User: The target is the transcriptional repressor PagR from Peptoniphilus.

Target sequence: MKKKIDKLENTAELLKVMAHPIRLRIVKNLIDNGPANVGSMQAKFHIPQPTVSSHLGKLRRAGILIANRNGTEIYYKVENEFILRLAKTLFKN

Starting antibody Fv: VH: QVQLVQSGAEVKKPGASVKVSCKGSGYTFTRSEIHWVRQAPGQRLEWIGEIIPGYGWIKYNQKFKGRVTLTVDISASTAYMELSSLRSEDTAVYYCARIGYFGISSDKTEIWGQGTLVTVSS VL: DVVMTQSPLSLPVTPGEPASISCRSSQSLYNRYNFAGLNWYLQKPGQSPQLLIYGVDLRYSGVPDRFSGSGSGTDFTLKISRVEAEDVGVYYCMQSTQDPRTFGQGTKVEIK

Computed backbone of the complex, before any changes:
Amino acid sequence: MKKKIDKLENTAELLKVMAHPIRLRIVKNLIDNGPANVGSMQAKFHIPQPTVSSHLGKLRRAGILIANRNGTEIYYKVENEFILRLAKTLFKN
Amino acid sequence: QVQLVQSGAEVKKPGASVKVSCKGSGYTFTRSEIHWVRQAPGQRLEWIGEIIPGYGWIKYNQKFKGRVTLTVDISASTAYMELSSLRSEDTAVYYCARIGYFGISSDKTEIWGQGTLVTVSS
Amino acid sequence: DVVMTQSPLSLPVTPGEPASISCRSSQSLYNRYNFAGLNWYLQKPGQSPQLLIYGVDLRYSGVPDRFSGSGSGTDFTLKISRVEAEDVGVYYCMQSTQDPRTFGQGTKVEIK
């Protein structure tokens, strides 16, 4: 019972992190177009860099995105299989 | 049709380097991950690293850090794995594998190359 | 590195009979959202590995429904409800939850 309640709390937190238009747009873009850095997403979405960085941080801390540094840039990717399956449902016409 | 075609078998001496190519066709080269895996005779599969063409995404298994370099030539739709300072225990079949999704509406896809035997002998 | 341990390492089978392969990880493969990167591959004789199951229990496209995966925590199972001659080869589990990705030793399935 306790273990089941902890899973529901973690799932609820994941959904809360997903429940933002900018974060949904980031996730959709990363799945559709592959890994991206802050600058490319800033340019594509026309959103200030601090705002994009803040949302990326929330998604990464929740385990929705992973980050990898190559050179002077940090690239983000969706790796979470649950998120990939959910996105297929949420964003499919 | 999605295909990965690898370069032919190689025989190398200890201390040399080898560069294996992996040419993709039938898909958008930059929309997937290219992974490299090897299998020594009678041994389990061993992950070497991954690269995403057209992006700054490269990861190495720490075991190979300093000896392996993954690169791509996007215009040729080809990925490369170079392993330096070869030793006899590097004798293995080296595979490239494409792992990824064709966007939200596509199912997961995973395709492997045919493998490249690299033999390191004195 | 996460160590993946398969049993049995050799599995002689009779066509038409069920088969079961176990895979154990040295630590839980589940993240806090109860999702795990546990995958199964078949390497048929003379061929490259091919994906069968991903995410513990999801069949890859084109894989027959006689293949099923299950598990939790550190213990995972691949089942073949009725083995066919084309199913011979070496089966590997692989975890992709943590870097580096790691494979089991393999289970050789062959016809008696």

Advisor: Every structure and every change in binding described here is a prediction, with no measurement behind it.

User: Numbering each chain sequentially, what does VH Lys108His do?

Advisor: It is predicted to be harmless. This CDR-H3 lysine only grazes target Glu81, so little seems at stake when histidine makes no lasting contact. With no gain, the starting design remains the template, the best so far and the base for the next mutant.

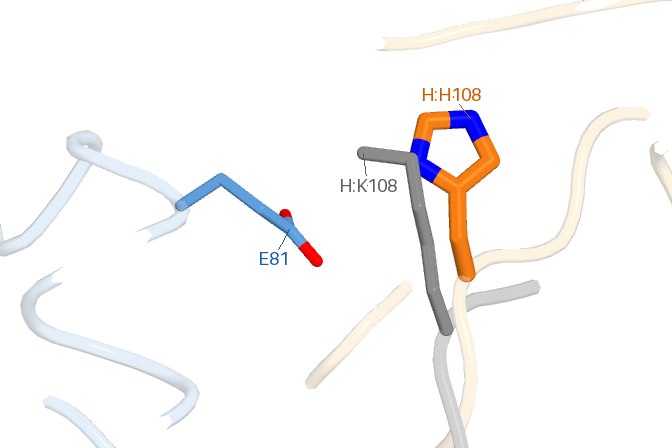
VH Lys108His near target Glu81, with the old side chain gray, the new one orange and target residues blue. Here and below, any dashes link polar atoms that lie close in one sampled model; the text counts only contacts that most of the models share.

User: What about VH Ile58Thr?

Advisor: This swap is predicted to be very harmful. In CDR-H2, the Ile58 backbone hydrogen-bonds to target Asn68, whereas the mutant cannot be placed reliably on the target. Threonine has the same backbone groups, so that bond alone does not explain the loss.

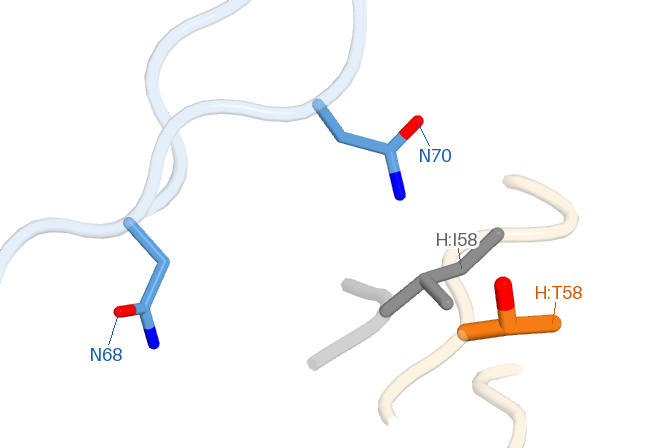
VH Ile58Thr beside target Asn68 and Asn70.

User: And VH Gly103Trp?

Advisor: The prediction is neutral. Glycine in CDR-H3 just brushes target Ile31 and Asp32, while tryptophan rests against both. However, VH Ile104 loses its backbone hydrogen bond to target Asp32, which may offset the added packing.

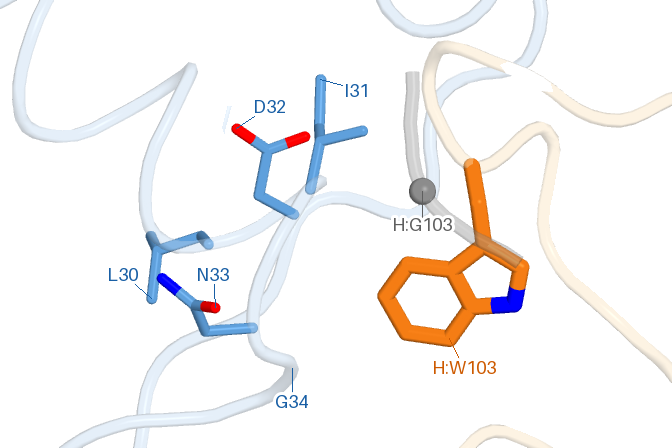
VH Gly103Trp with target residues Leu30 through Gly34.

User: How does VH Gly103Leu compare with the template?

Advisor: Leucine is also predicted to be harmless. It makes only glancing contact with target Ile31, and the same VH Ile104 bond disappears. The position seems to tolerate bulk without profiting from it, so glycine stays.

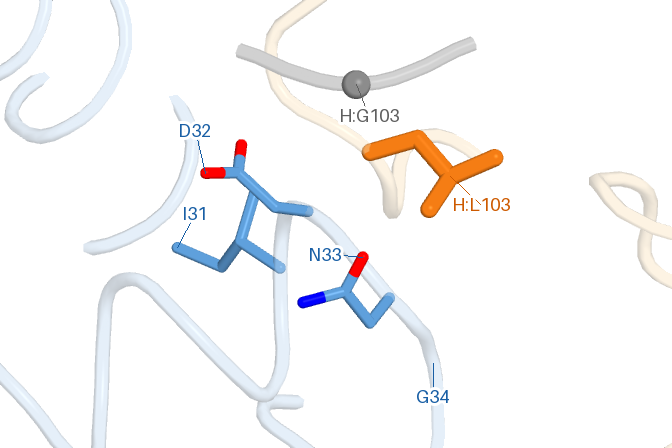
VH Gly103Leu with target residues Ile31 through Gly34.

User: What happens with VL Phe35Pro?

Advisor: It is predicted to be helpful, and this mutant becomes the template. Phenylalanine in CDR-L1 lies against target Asn80 and Phe82. Proline holds no stable contact, but VL Tyr30 gains a hydrogen bond to target Asn10. Since proline restricts the backbone, the benefit may come from loop shape.

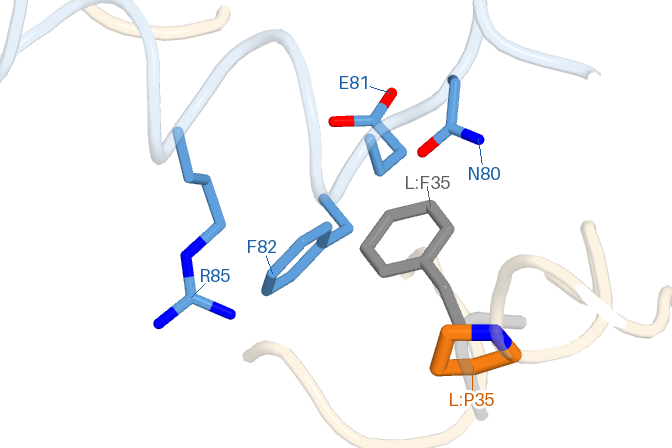
VL Phe35Pro near target Asn80, Glu81, Phe82 and Arg85.

User: And VH Ile58Pro?

Advisor: Here proline is predicted to be harmful. The backbone bond to target Asn68 gives way to a faint touch on Asn70. VH Tyr55 and Gly56 also lose their hydrogen bonds to target Asn33 and Asn70, despite some new packing nearby. Taken with the threonine mutant, this suggests isoleucine supports the shape of CDR-H2.

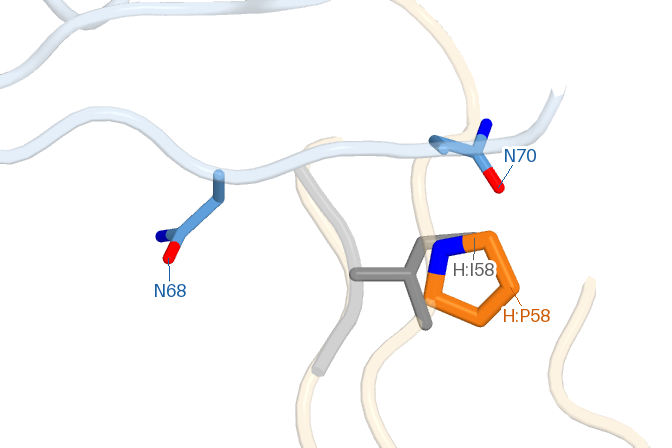
VH Ile58Pro beside target Asn68 and Asn70.

User: What does VL Arg32Tyr do?

Advisor: The swap is predicted to be harmless, leaving the template as it is. In the template, this CDR-L1 arginine bonds through its backbone to target Asn10, which tyrosine scarcely reaches. A new backbone hydrogen bond from VL Tyr33 to target Asn80 may compensate.

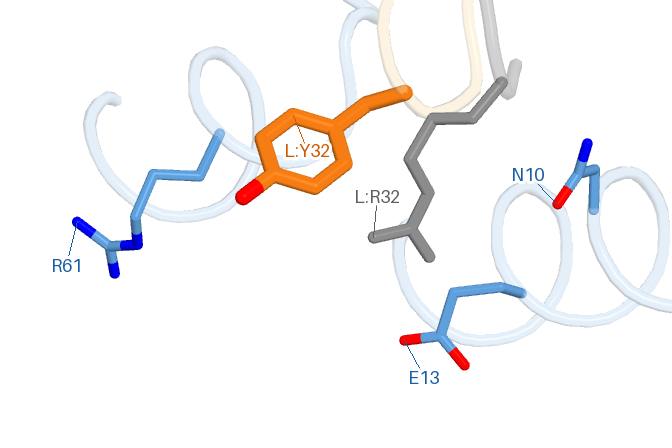
VL Arg32Tyr with target Asn10, Glu13 and Arg61.

User: How does VH Lys108Tyr fare?

Advisor: A harmful effect is predicted. In the current template, the lysine forms a salt bridge with target Glu81, and uncharged tyrosine finds no lasting partner. That bridge is absent from the starting design, which may be why histidine is tolerated there.

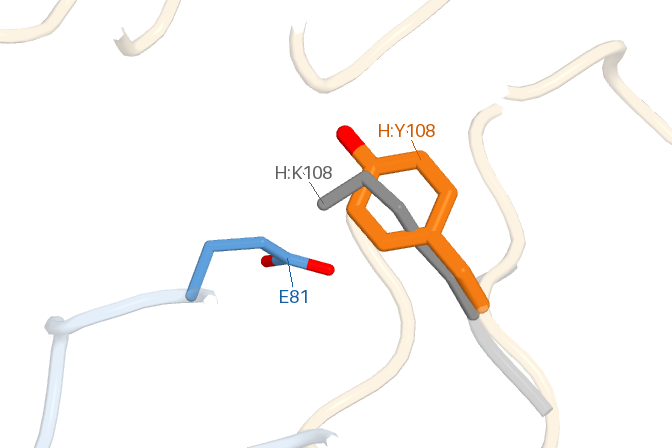
VH Lys108Tyr near target Glu81.

User: What about VL Arg32Lys?

Advisor: It is predicted to be neutral and is not carried forward. Lysine preserves the positive charge and the backbone hydrogen bond to target Asn10. Its extra packing against that residue brings no evident benefit.

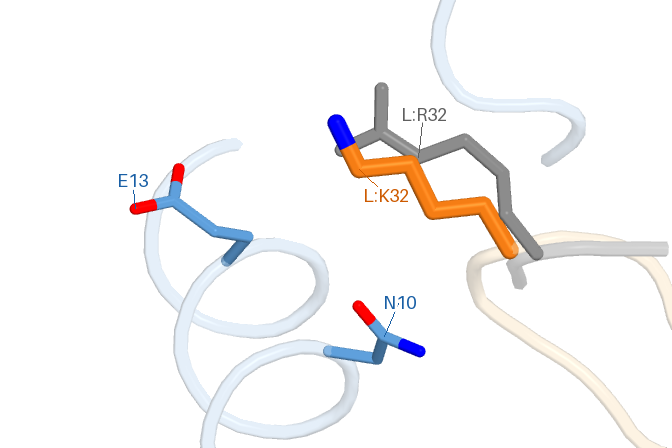
VL Arg32Lys with target Asn10 and Glu13.

User: And VL Tyr30Arg?

Advisor: This mutant is predicted to be harmless, and the template stands. The CDR-L1 tyrosine hydrogen-bonds to target Asn10, while arginine merely skims it, suggesting that the bond contributes little by itself.

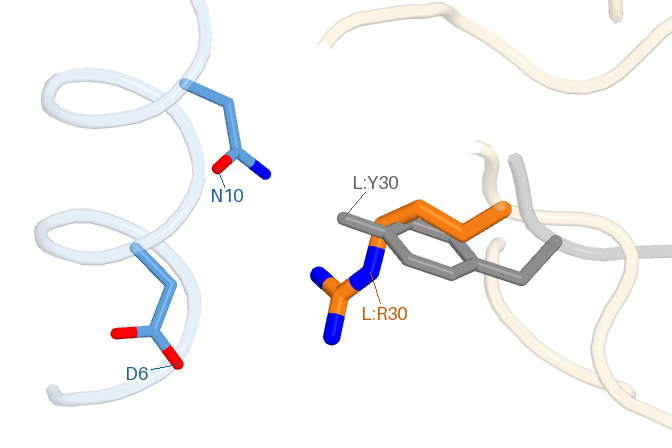
VL Tyr30Arg near target Asp6 and Asn10.

User: What comes of VH Tyr55Met?

Advisor: Methionine is predicted to be helpful and joins the template. Tyrosine in CDR-H2 covers target Asn33, Gly34 and Pro35 and hydrogen-bonds to the Asn33 backbone. Methionine keeps only the packing against target Pro35. A flexible, nonpolar side chain may suit that ring better, though the contacts alone do not explain the gain.

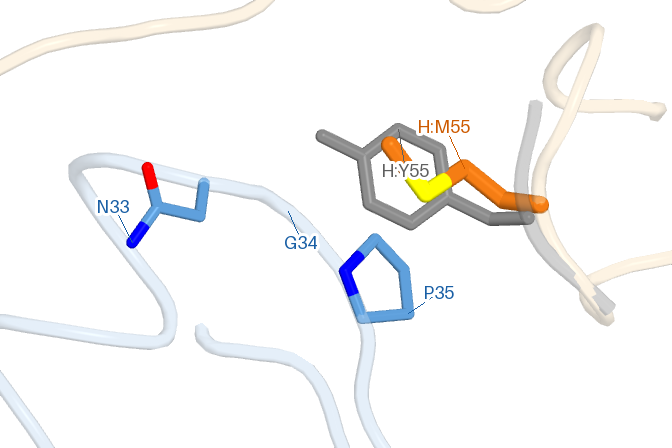
VH Tyr55Met beside target Asn33, Gly34 and Pro35.

User: What about VL Tyr54Leu?

Advisor: It is predicted to be severely harmful. This framework tyrosine leans against target Glu81. With leucine, no trustworthy arrangement of the complex emerges, so there are no new contacts to interpret.

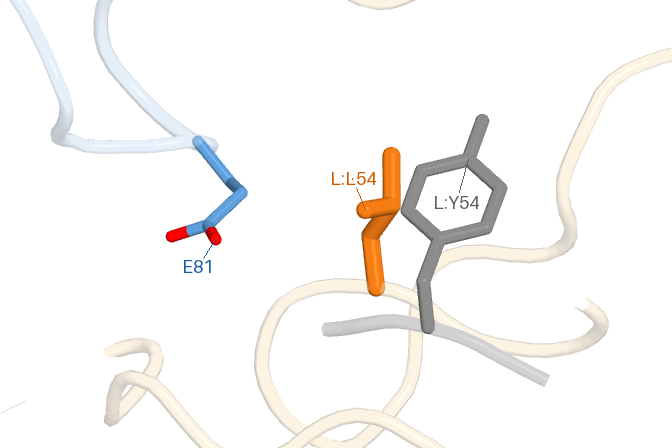
VL Tyr54Leu near target Glu81.

User: And VL Tyr54Asn?

Advisor: Asparagine is predicted to be harmful too. Packing against target Glu81 dwindles to light contact with Glu81 and Arg85, and VH Ile52 loses contact with target Lys77. A new salt bridge from VL Asp57 to target Arg85 does not make up the difference. Both swaps here suggest that tyrosine's broad ring matters.

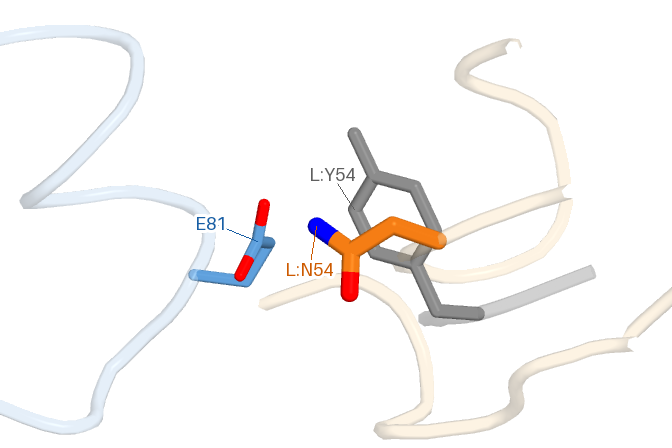
VL Tyr54Asn near target Glu81.

User: What does VH Gly56His do?

Advisor: The swap is predicted to be helpful, so the template takes it on. This CDR-H2 position keeps its backbone hydrogen bond to target Asn70, and histidine adds packing against target Tyr75. Its ring plausibly uses an aromatic surface that glycine cannot reach.

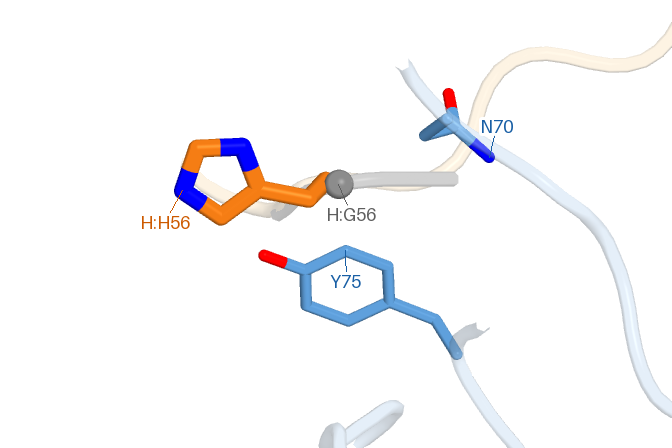
VH Gly56His with target Asn70 and Tyr75.

User: How about VL Tyr33Asn?

Advisor: A neutral result is predicted, and tyrosine stays. In this template, the CDR-L1 tyrosine only brushes target Gly63. Asparagine hydrogen-bonds to the backbone of target Arg61 and sits against Ala62, but the contacts do not show why this earns nothing.

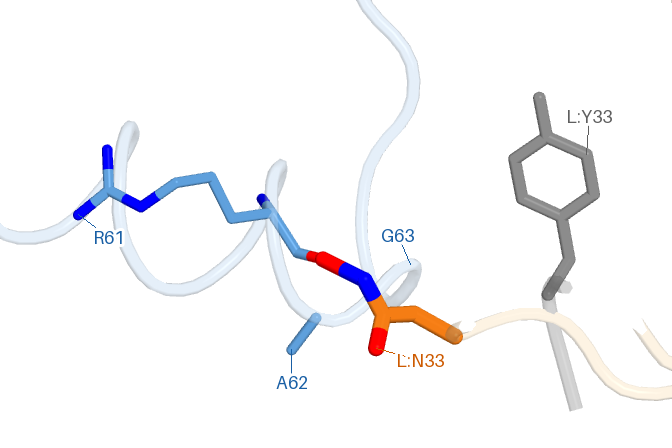
VL Tyr33Asn beside target Arg61, Ala62 and Gly63.

User: And VL Gly37Asn?

Advisor: It is predicted to be helpful and enters the template. Glycine in CDR-L1 has no persistent contact, whereas asparagine hydrogen-bonds to the backbone of target Glu79 and Glu81 and nestles against Asn80. VL Pro35 also gains a backbone bond to target Asn80, although VH His56 loses its bond to target Asn70. A small amide can both donate and accept hydrogen bonds, which likely suits this exposed backbone.

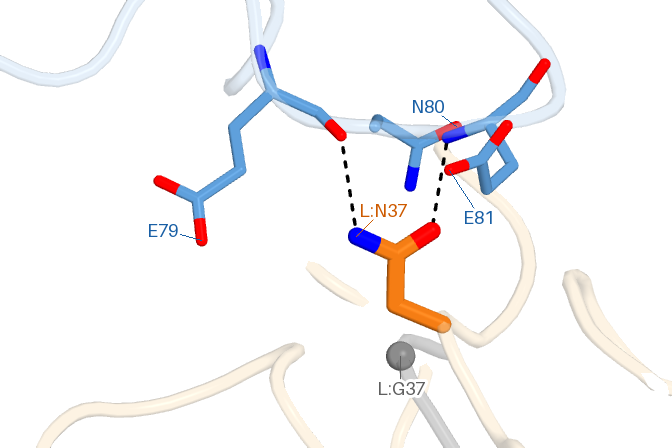
VL Gly37Asn with target Glu79, Asn80 and Glu81.

User: Which design is best overall?

Advisor: The mutant combining VH Tyr55Met and Gly56His with VL Phe35Pro and Gly37Asn. It is predicted to bind far better than the starting design, with a confidently modelled interface.

Its sequence: VH: QVQLVQSGAEVKKPGASVKVSCKGSGYTFTRSEIHWVRQAPGQRLEWIGEIIPGMHWIKYNQKFKGRVTLTVDISASTAYMELSSLRSEDTAVYYCARIGYFGISSDKTEIWGQGTLVTVSS VL: DVVMTQSPLSLPVTPGEPASISCRSSQSLYNRYNPANLNWYLQKPGQSPQLLIYGVDLRYSGVPDRFSGSGSGTDFTLKISRVEAEDVGVYYCMQSTQDPRTFGQGTKVEIK

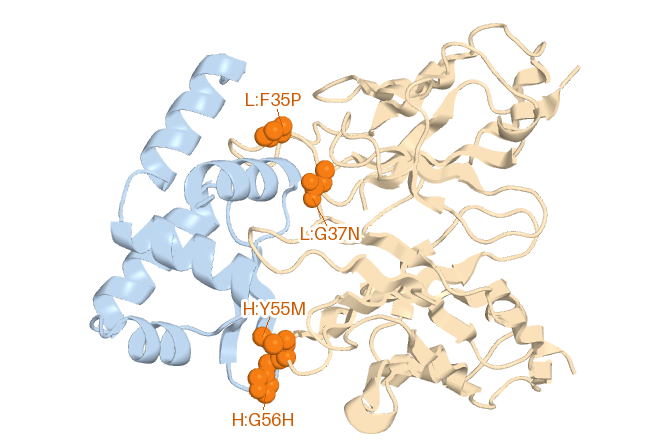
The whole final complex, with the target pale blue, the binder pale orange and side chains that differ from the start as orange spheres.

User: What does this target want from a binder?

Advisor: In CDR-H2, the predictions favor nonpolar VH Met55 against target Pro35, the ring of VH His56 against target Tyr75, and VH Ile58 with its backbone bonded to target Asn68. In VL, they favor rigid Pro35, the small amide of Asn37 along the target backbone from Glu79 to Glu81, and aromatic Tyr54 against target Glu81.

The modelled interface also rests on residues that no swap tests. VH Trp57 spreads across the target strands around Ile66 and Tyr75, and VH Ile104 meets target Ile31, Ala87 and Phe91. Opposite charges pair VH Glu33 with target Lys77 and VL Arg101 with target Glu79.

The predictions argue against replacing VH Ile58 or VL Tyr54, or removing the charge of VH Lys108 once it pairs with target Glu81. They show no reward for bulk at VH Gly103 or for the swaps at VL Tyr30, Arg32 and Tyr33, even where those add contacts.